The target is the BRCT domain of DNA ligase from Ureaplasma parvum serovar 3.

Target sequence: NIIDEYKNKTFVITGSFSISRDEIKTILEKYYHAKVKNSVSKKTDYVLVGTEAGTKLEKAKLLGVKIIENEFWKKDNNF

Starting nanobody sequence: QVQLVESGGALVQPGGSLRLSCAASGFTVSSYVMRWYRQAPGKEREWVAGILDRSSVTSYEDSVEGRFTISRDDARNTVYLQMNSLKPEDTAVYYCAASESYYYYYNKDYWGQGTQVTVSS

The predicted pose of the binder on its target:
């Protein structure tokens, strides 16, 4: 269950998506009950990577943080 | 088949140096993100250092920065961890790990069997 997987998990968003980062942040926080942070650390659970991702993607790779490149909320809801 | 084999672990005195090797087969080390981890007795495995695929960009855990250097030798298909100024708290099993850059491949990390480093008088 993808909702249970992301509950209380820490996300960092980088790159561009079909919707704004503020909208993604709202979906993650209010629907999935996740946390959204601005910086990648070893405690980050996922980095959500859109197009033209920058140094946050590089940091995620170096630290071995899990990367998600899809807009998974579209499968769960009318988003 | 992808395989990673670590070597170079030893017993060494505090202040000493070691060079760990991670020999890879089944893939080209420059095409993967390569990382070193370590696990001390009774502790969780912790990230130590990484080197980015297709570049020389590196990063280090705070406690080892300035003492450890990760590097890559494409000709030997090997990743190294040069460890200087070793301290007793560096005692651990050291693991090499590799992953592809694409997101679905990041769920499939490859690990070596580990090499023991012991820093003691």
């Amino acid at each position: 269950n993808i909702i249970d997987e992301y509950k209380n998990k820490t996300f960092v968003i980088t790159g561009s998506f079909s919707i704004s980062r503020d909208e993604i942040k709202t979906i993650l926080e209010k629907y999935y009950h996740a946390k959204v942070k601005n910086s990648v650390s070893k405690k980050t659970d996922y980095v959500l990577v859109g197009t033209e991702a920058g140094t946050k993607l590089e940091k995620a790779k170096l630290l071995g943080v899990k990367i998600i490149e899809n807009e998974f909320w579209k499968k769960d809801n009318n988003f | 088949q992808v395989q990673l084999v670590e070597s170079g672990g030893a017993l060494v005195q505090p202040g000493g140096s070691l060079r760990l090797s991670c020999a890879a087969s089944g893939f080209t080390v420059s095409s993967y993100v390569m990382r070193w981890y370590r696990q001390a007795p009774g502790k969780e495995r912790e990230w130590v250092a990484g080197i980015l695929d297709r570049s020389s960009v590196t990063s280090y855990e705070d406690s080892v920065e300035g003492r450890f250097t990760i590097s890559r030798d494409d000709a030997r298909n090997t990743v190294y961890l040069q460890m200087n100024s070793l301290k007793p708290e560096d005692t651990a099993v050291y693991y090499c790990a590799a992953s592809e850059s694409y997101y679905y491949y990041y769920n499939k990390d490859y690990w070596g069997q580990g090499t023991q480093v012991t820093v003691s008088s």

Every structure and every effect on binding described here was predicted by computation, not measured.

## Trial 1: Position 52

Mutating the binder's leucine 52 to valine in CDR2 (numbering is sequential along each chain) had a negative predicted effect. Leu52 had rested against the target's Glu58, Lys61 and Leu62, whereas the valine variant could not be placed reliably. Valine is also hydrophobic but one carbon shorter, so it may have fallen short of that surface.

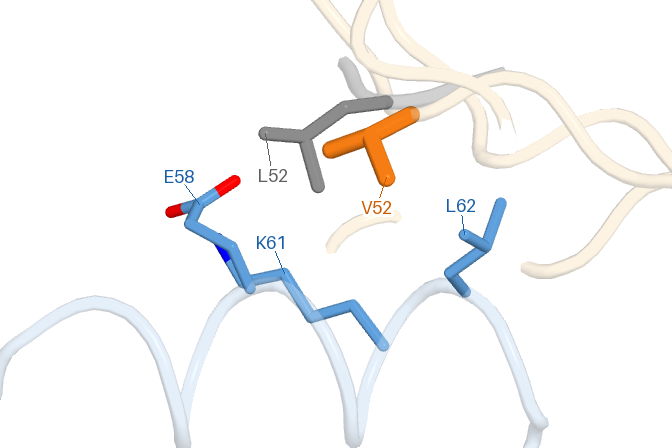
Leucine 52 to valine beside target Glu58, Lys61 and Leu62, with the old side chain gray, the new one orange and target residues blue. In every panel, a dashed line is a polar contact in that particular model; a bond that most other predictions lack is treated as absent in the text.

## Trial 2: Positions 59 and 106

Serine 59 to tryptophan in CDR2, together with tyrosine 106 to phenylalanine in CDR3, weakened the modelled interaction. Ser59 had lain against the target's Leu62, while Tyr106 had no lasting contact. No dependable complex emerged. The large tryptophan ring may have crowded the interface, but the two mutations were not tested separately.

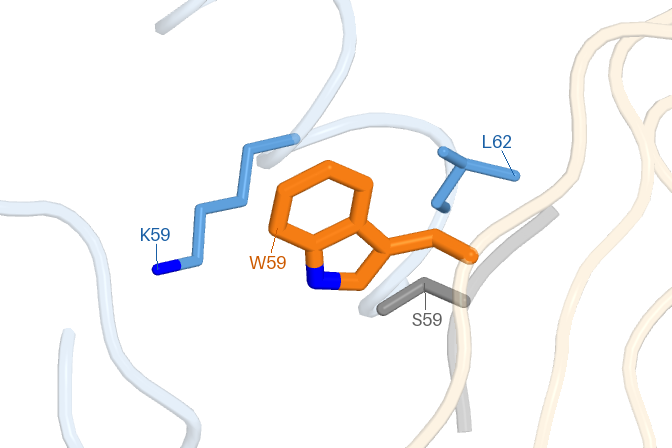
Serine 59 to tryptophan, with target Lys59 and Leu62.

## Trial 3: Position 53

With aspartate 53 to serine in CDR2, the predicted effect was negative. Asp53 had formed a salt bridge with the target's Lys61, and the variant's position on the target was uncertain. Serine can make hydrogen bonds but has no charge to pair with lysine, which probably explains the loss.

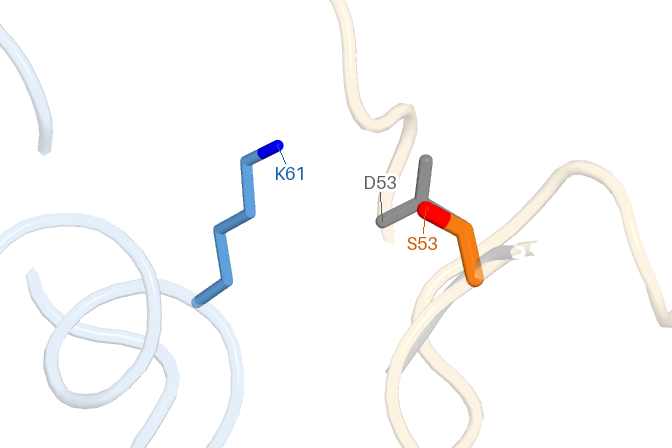
Aspartate 53 to serine, overlaid on the earlier design's pose, with target Lys61.

## Trial 4: Position 53

Changing aspartate 53 to threonine made the modelled interaction weaker. Threonine offers a hydroxyl and a methyl group, neither of which can replace the salt bridge to the target's Lys61, and no clear binding mode was found. Both neutral replacements pointed to a need for the acid.

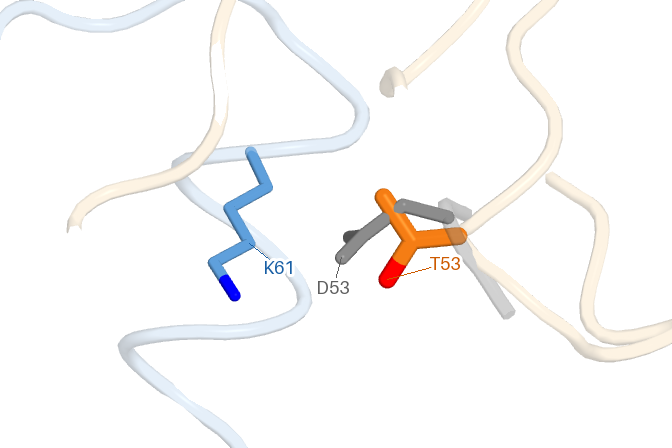
Aspartate 53 to threonine, superimposed on the earlier design's pose, with target Lys61.

## Trial 5: Position 56

Serine 56 to aspartate in CDR2 left the modelled interaction essentially unchanged. Neither residue made steady contact with the target, so the added charge apparently had nothing to act on. The starting design remained the running best.

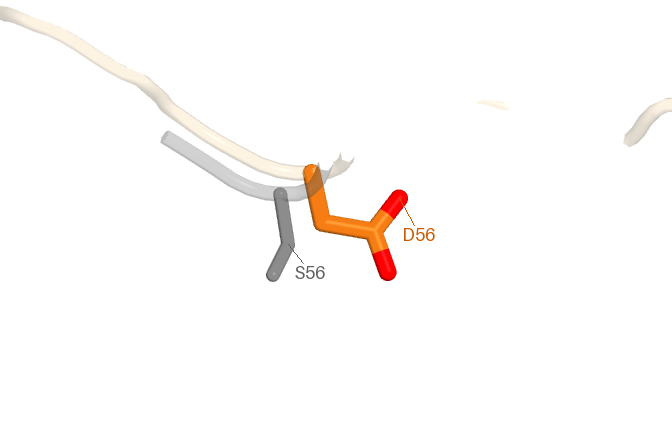
Serine 56 to aspartate, with no target residue near enough to draw.

## Trial 6: Position 35

The predicted effect of arginine 35 to lysine in CDR1 was negative. Arg35 had hydrogen-bonded to the backbone of the target's Lys61 and sat against Gly64; the variant had no trustworthy placement. Since lysine keeps the positive charge, arginine's longer reach and flat, hydrogen-bonding guanidinium group were probably what mattered.

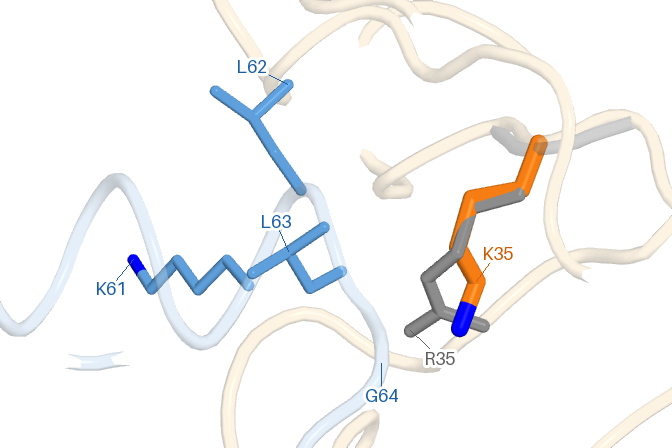
Arginine 35 to lysine, overlaid on the earlier design's pose, with target Lys61, Leu62, Leu63 and Gly64.

## Trial 7: Position 59

Serine 59 to methionine in CDR2 strengthened the modelled interaction. Serine had reached only the target's Leu62, whereas methionine lay across its Lys59, Leu62 and Leu63. A long, flexible, nonpolar side chain plausibly suits a patch made of two leucines and the hydrocarbon stem of a lysine. This design became the running best, carrying Met59 forward.

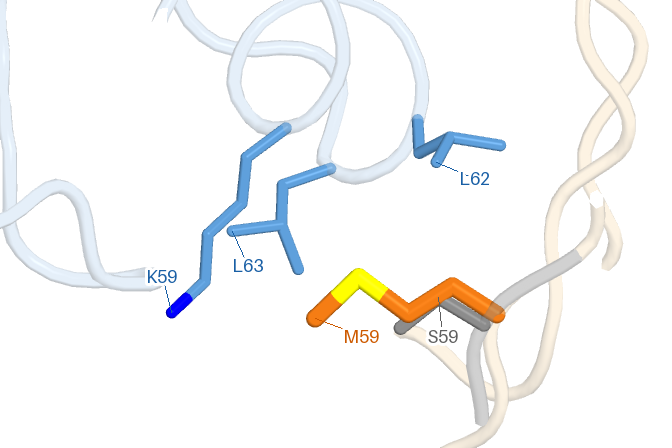
Serine 59 to methionine, with target Lys59, Leu62 and Leu63.

## Trial 8: Position 52

Leucine 52 to isoleucine had a strongly negative predicted effect. Leucine's fit against the target's Glu58, Lys61 and Leu62 gave way to an uncertain complex. The two side chains are the same size, so shape was the likely cause: isoleucine, like valine, branches next to the backbone and puts its bulk in a different place.

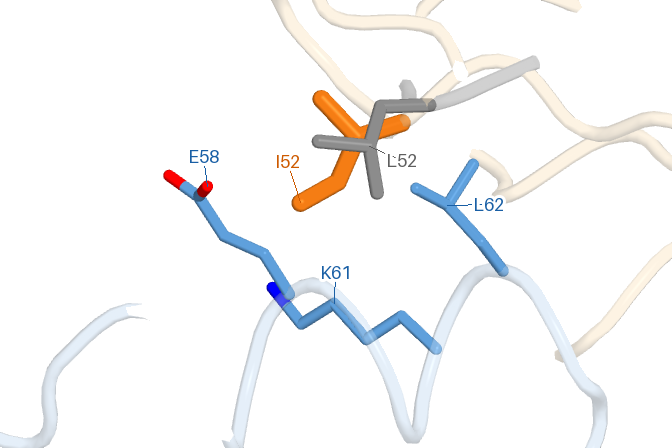
Leucine 52 to isoleucine, with target Glu58, Lys61 and Leu62.

## Trial 9: Positions 53, 57 and 59

This trial combined aspartate 53 to serine, valine 57 to isoleucine and methionine 59 to serine, all in CDR2, and the modelled interaction became much weaker. The mutations removed the acid paired with the target's Lys61 and the methionine covering its Lys59, Leu62 and Leu63, leaving no reliable pose. Val57 had only grazed target Leu62. The two serines could account for the decline, though the isoleucine's share is unknown.

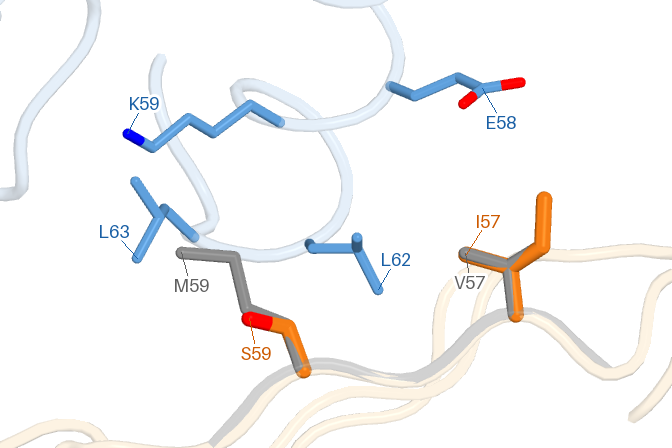
Methionine 59 to serine and valine 57 to isoleucine, overlaid on the earlier design's pose, with target Glu58, Lys59, Leu62 and Leu63.

## Trial 10: Positions 53, 59 and 108

Aspartate 53 to serine and methionine 59 to serine were joined by lysine 108 to tyrosine in CDR3, for a large negative predicted effect. Lys108 had no regular partner on the target, and the variant could not be positioned with confidence. Losing the salt bridge and the methionine packing was again the simplest explanation.

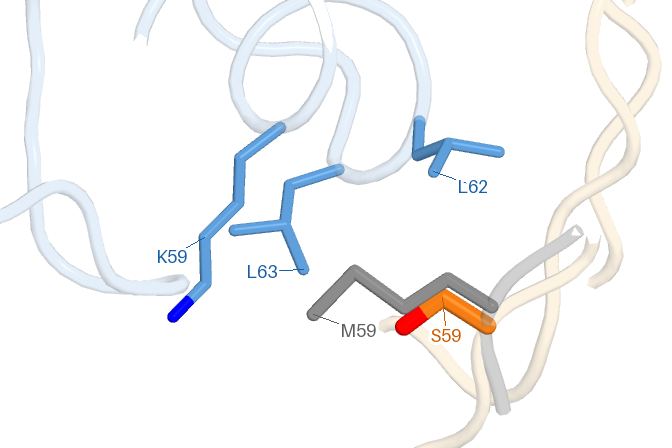
Methionine 59 to serine, with target Lys59, Leu62 and Leu63.

## Trial 11: Position 53

Aspartate 53 to serine, made alone with Met59 in place, greatly weakened the modelled interaction. Without the charge facing the target's Lys61, the binder found no convincing orientation. The extra hydrophobic contact from Met59 evidently could not stand in for the salt bridge.

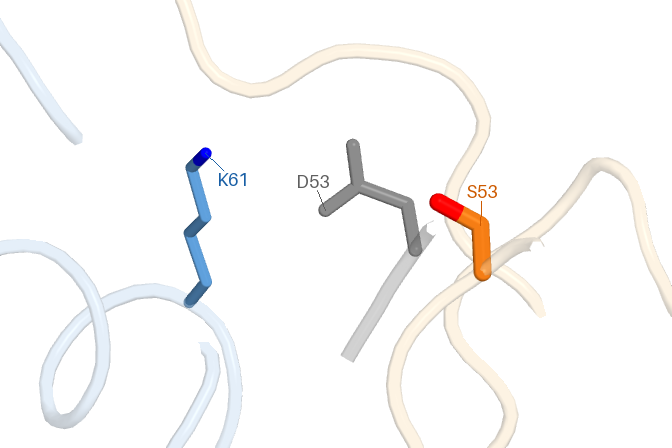
Aspartate 53 to serine, with target Lys61.

## Trial 12: Positions 30, 53 and 57

Serine 30 to arginine in CDR1 came with aspartate 53 to glutamate and valine 57 to threonine in CDR2, and the predicted effect was positive. Glu53 kept the salt bridge to the target's Lys61, Thr57 brushed its Leu62 as valine had, and position 30 made no stable contact before or after. Glutamate's extra carbon may have eased the pairing with lysine, but the contacts do not explain the gain or single out one mutation. All three passed into the new running best.

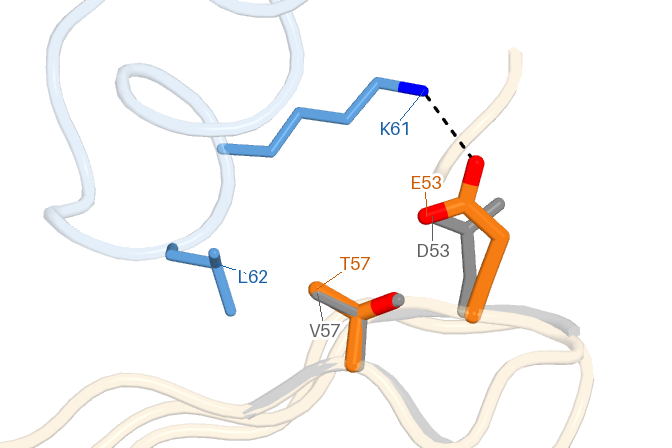
Aspartate 53 to glutamate and valine 57 to threonine, with target Lys61 and Leu62.

## Trial 13: Positions 35, 57 and 106

Arginine 35 to isoleucine, threonine 57 to alanine and tyrosine 106 to aspartate, one in each CDR, made the modelled interaction far weaker. Arg35 had hydrogen-bonded to the target's Lys61 backbone and pressed against its Leu62 and Gly64. Isoleucine, shorter and without a side-chain donor, only skimmed that stretch. Position 57 still touched target Leu62 lightly and position 106 still lacked a steady contact, making the lost arginine the likeliest cause, though it was not isolated.

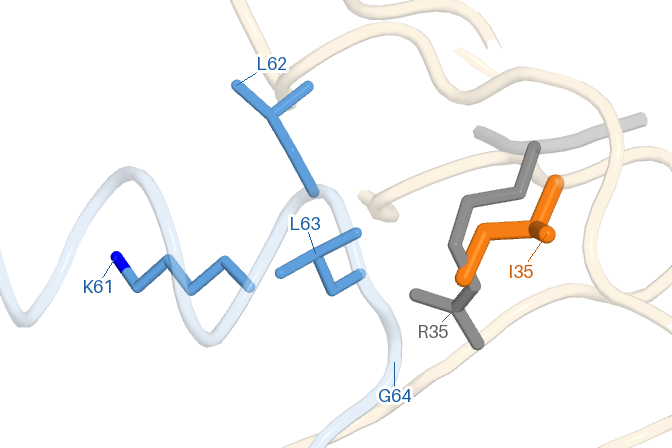
Arginine 35 to isoleucine, with target Lys61, Leu62, Leu63 and Gly64.

## Trial 14: Positions 52 and 53

For leucine 52 to isoleucine paired with glutamate 53 to lysine, the predicted effect was strongly negative. These CDR2 neighbours had supplied packing on the target's helix and the salt bridge to its Lys61; afterwards no arrangement was credible. Isoleucine had already been costly alone, and a positive charge facing target Lys61 may have added repulsion.

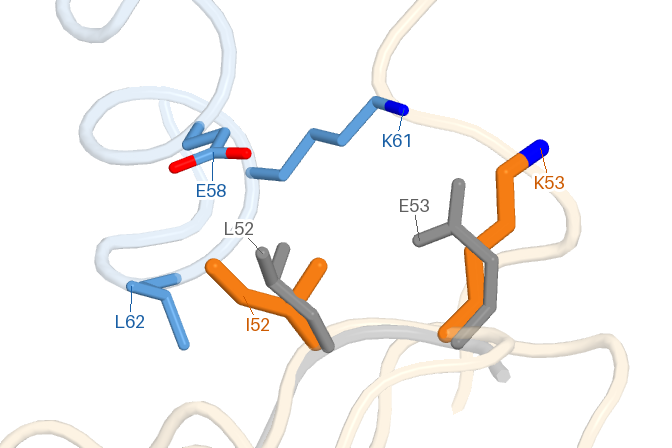
Leucine 52 to isoleucine and glutamate 53 to lysine, overlaid on the earlier design's pose, with target Glu58, Lys61 and Leu62.

## Trial 15: Position 52

After leucine 52 to asparagine, the modelled interaction was much weaker. Where leucine had fitted against the target's Glu58, Lys61 and Leu62, asparagine made only glancing contact with Glu58 and Leu62. The binder's Val33 and Thr57 now leaned on target Leu62, and its Glu53 came close to the like-charged target Glu58. The polar amide probably filled this site poorly, and the neighbouring acids may have compounded the loss.

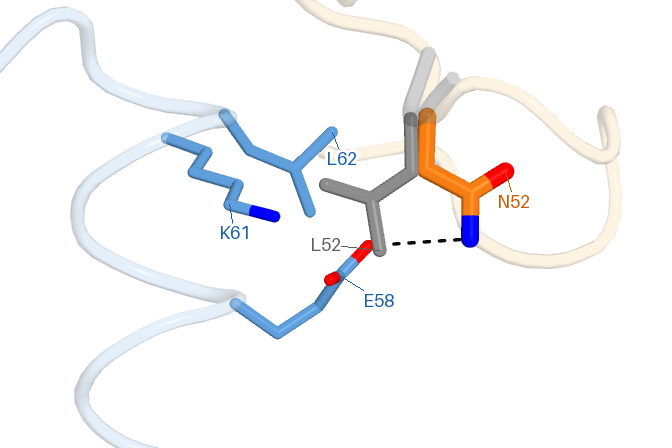
Leucine 52 to asparagine, with target Glu58, Lys61 and Leu62.

## Trial 16: Positions 35, 104 and 106

Arginine 35 to alanine in CDR1, with tyrosine 104 to leucine and tyrosine 106 to glutamate in CDR3, had a large negative predicted effect. Alanine cannot reproduce arginine's hydrogen bond or its packing on the target's Leu62 and Gly64. Tyr104 had rested on target Lys61 and Ile67, while Tyr106 had no consistent contact. The variant's pose was unresolved, so the loss could not be divided among the mutations.

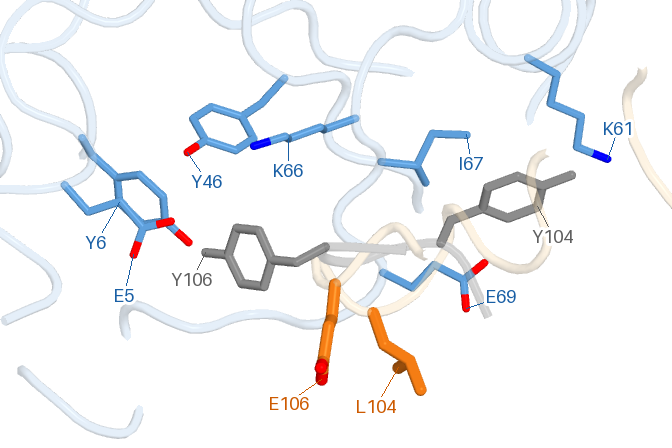
Tyrosine 104 to leucine and tyrosine 106 to glutamate, overlaid on the earlier design's pose, with target residues including Tyr6, Tyr46, Lys61 and Ile67.

## Trial 17: Positions 53 and 106

Glutamate 53 to tyrosine and tyrosine 106 to arginine together weakened the modelled interaction sharply. Of the original residues, only Glu53 had a steady partner, the target's Lys61, and the new complex was poorly defined. Removing the acid probably hurt, in line with earlier trials, although Arg106 may have contributed.

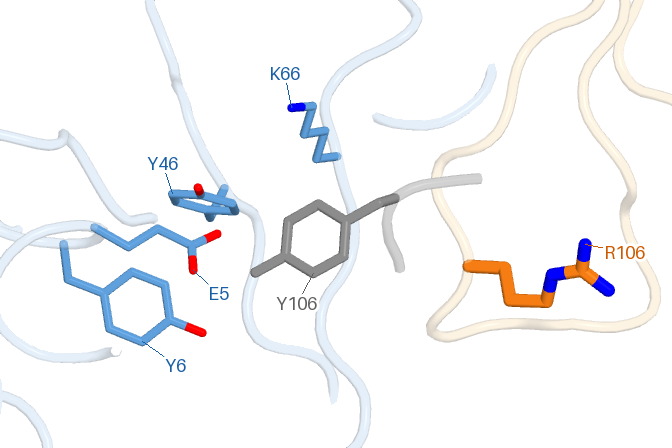
Tyrosine 106 to arginine, superimposed on the earlier design's pose, with target Glu5, Tyr6, Tyr46 and Lys66.

## Trial 18: Positions 33 and 103

With valine 33 to tryptophan in CDR1 and tyrosine 103 to lysine in CDR3, the modelled interaction grew stronger. Valine had touched the target's Lys61, and the broader tryptophan ring reached Ile67 as well. Tyr103 had lain against target Ile67 and Glu69 in the starting design but had no steady contact in the running best. Lys103 made a backbone hydrogen bond to target Asn70, which need not depend on lysine's charge.

Elsewhere, the binder's Tyr106 gained a hydrogen bond to target Tyr6 and contact with Tyr46. Binder Glu53 added packing on target Lys61, while binder Arg35 lost its hydrogen bond to that residue's backbone. The wider interface plausibly outweighed that loss, but neither mutation can be credited alone. Both were kept.

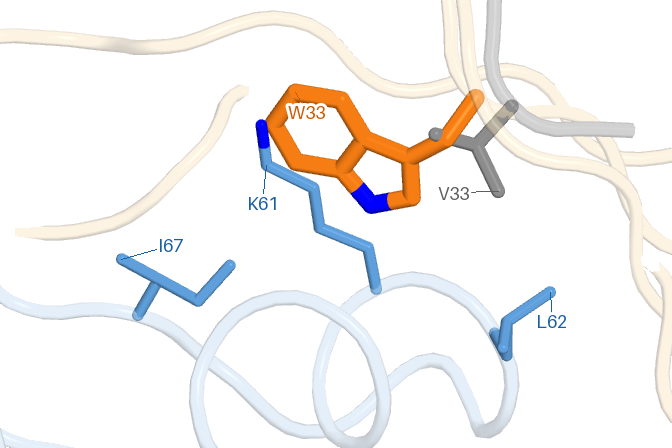
Valine 33 to tryptophan, with target Lys61, Leu62 and Ile67.

## The resulting design

The design from trial 18 was the best overall. It carried Arg30, Trp33, Glu53, Thr57, Met59 and Lys103, and its modelled interaction was far stronger than the starting design's, with moderate confidence in the predicted interface.

Final sequence: QVQLVESGGALVQPGGSLRLSCAASGFTVRSYWMRWYRQAPGKEREWVAGILERSSTTMYEDSVEGRFTISRDDARNTVYLQMNSLKPEDTAVYYCAASESYKYYYNKDYWGQGTQVTVSS

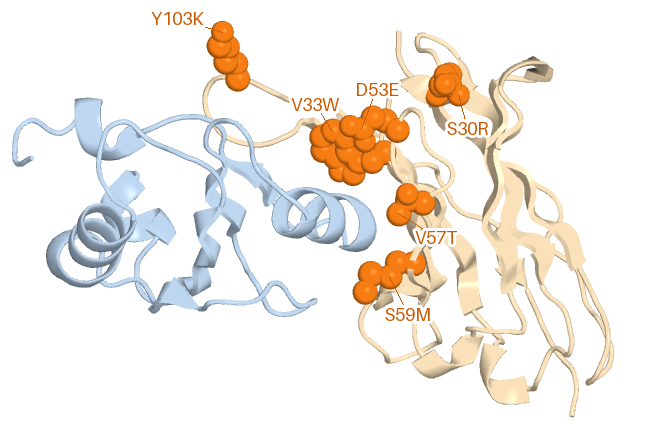
The whole final complex, with the target pale blue, the binder pale orange and side chains that differ from the start as orange spheres.

## What the predictions favor

The predictions favor a binder that surrounds the target's helical Lys61 and Leu62. Binder position 53 prefers an acid, aspartate or glutamate, to pair with Lys61; every variant without one fared worse. Position 52 prefers leucine over valine, isoleucine or asparagine. At position 59, flexible methionine covers target Lys59, Leu62 and Leu63, while tryptophan was unfavorable in the one combination tried. Arginine is favored at 35, even over lysine, although its hydrogen bond did not persist in the final model. Framework Trp47, never varied, lies against target Lys42, Leu62 and Leu63 and hydrogen-bonds to the Leu62 backbone.

Beyond the helix, the favored design reaches the target's strand at Ile67 through Trp33 and Asn107, and its Tyr6, Tyr46 and Ile68 through Tyr106. Binder Ser101, Lys103 and Tyr104 add hydrogen bonds to the target's loop at Glu69 and Asn70. None of these contacts was tested in isolation. The clearest things to avoid, by these predictions, are a neutral or positive residue at binder position 53, a β-branched or polar one at 52, and shorter side chains at 35 or 59.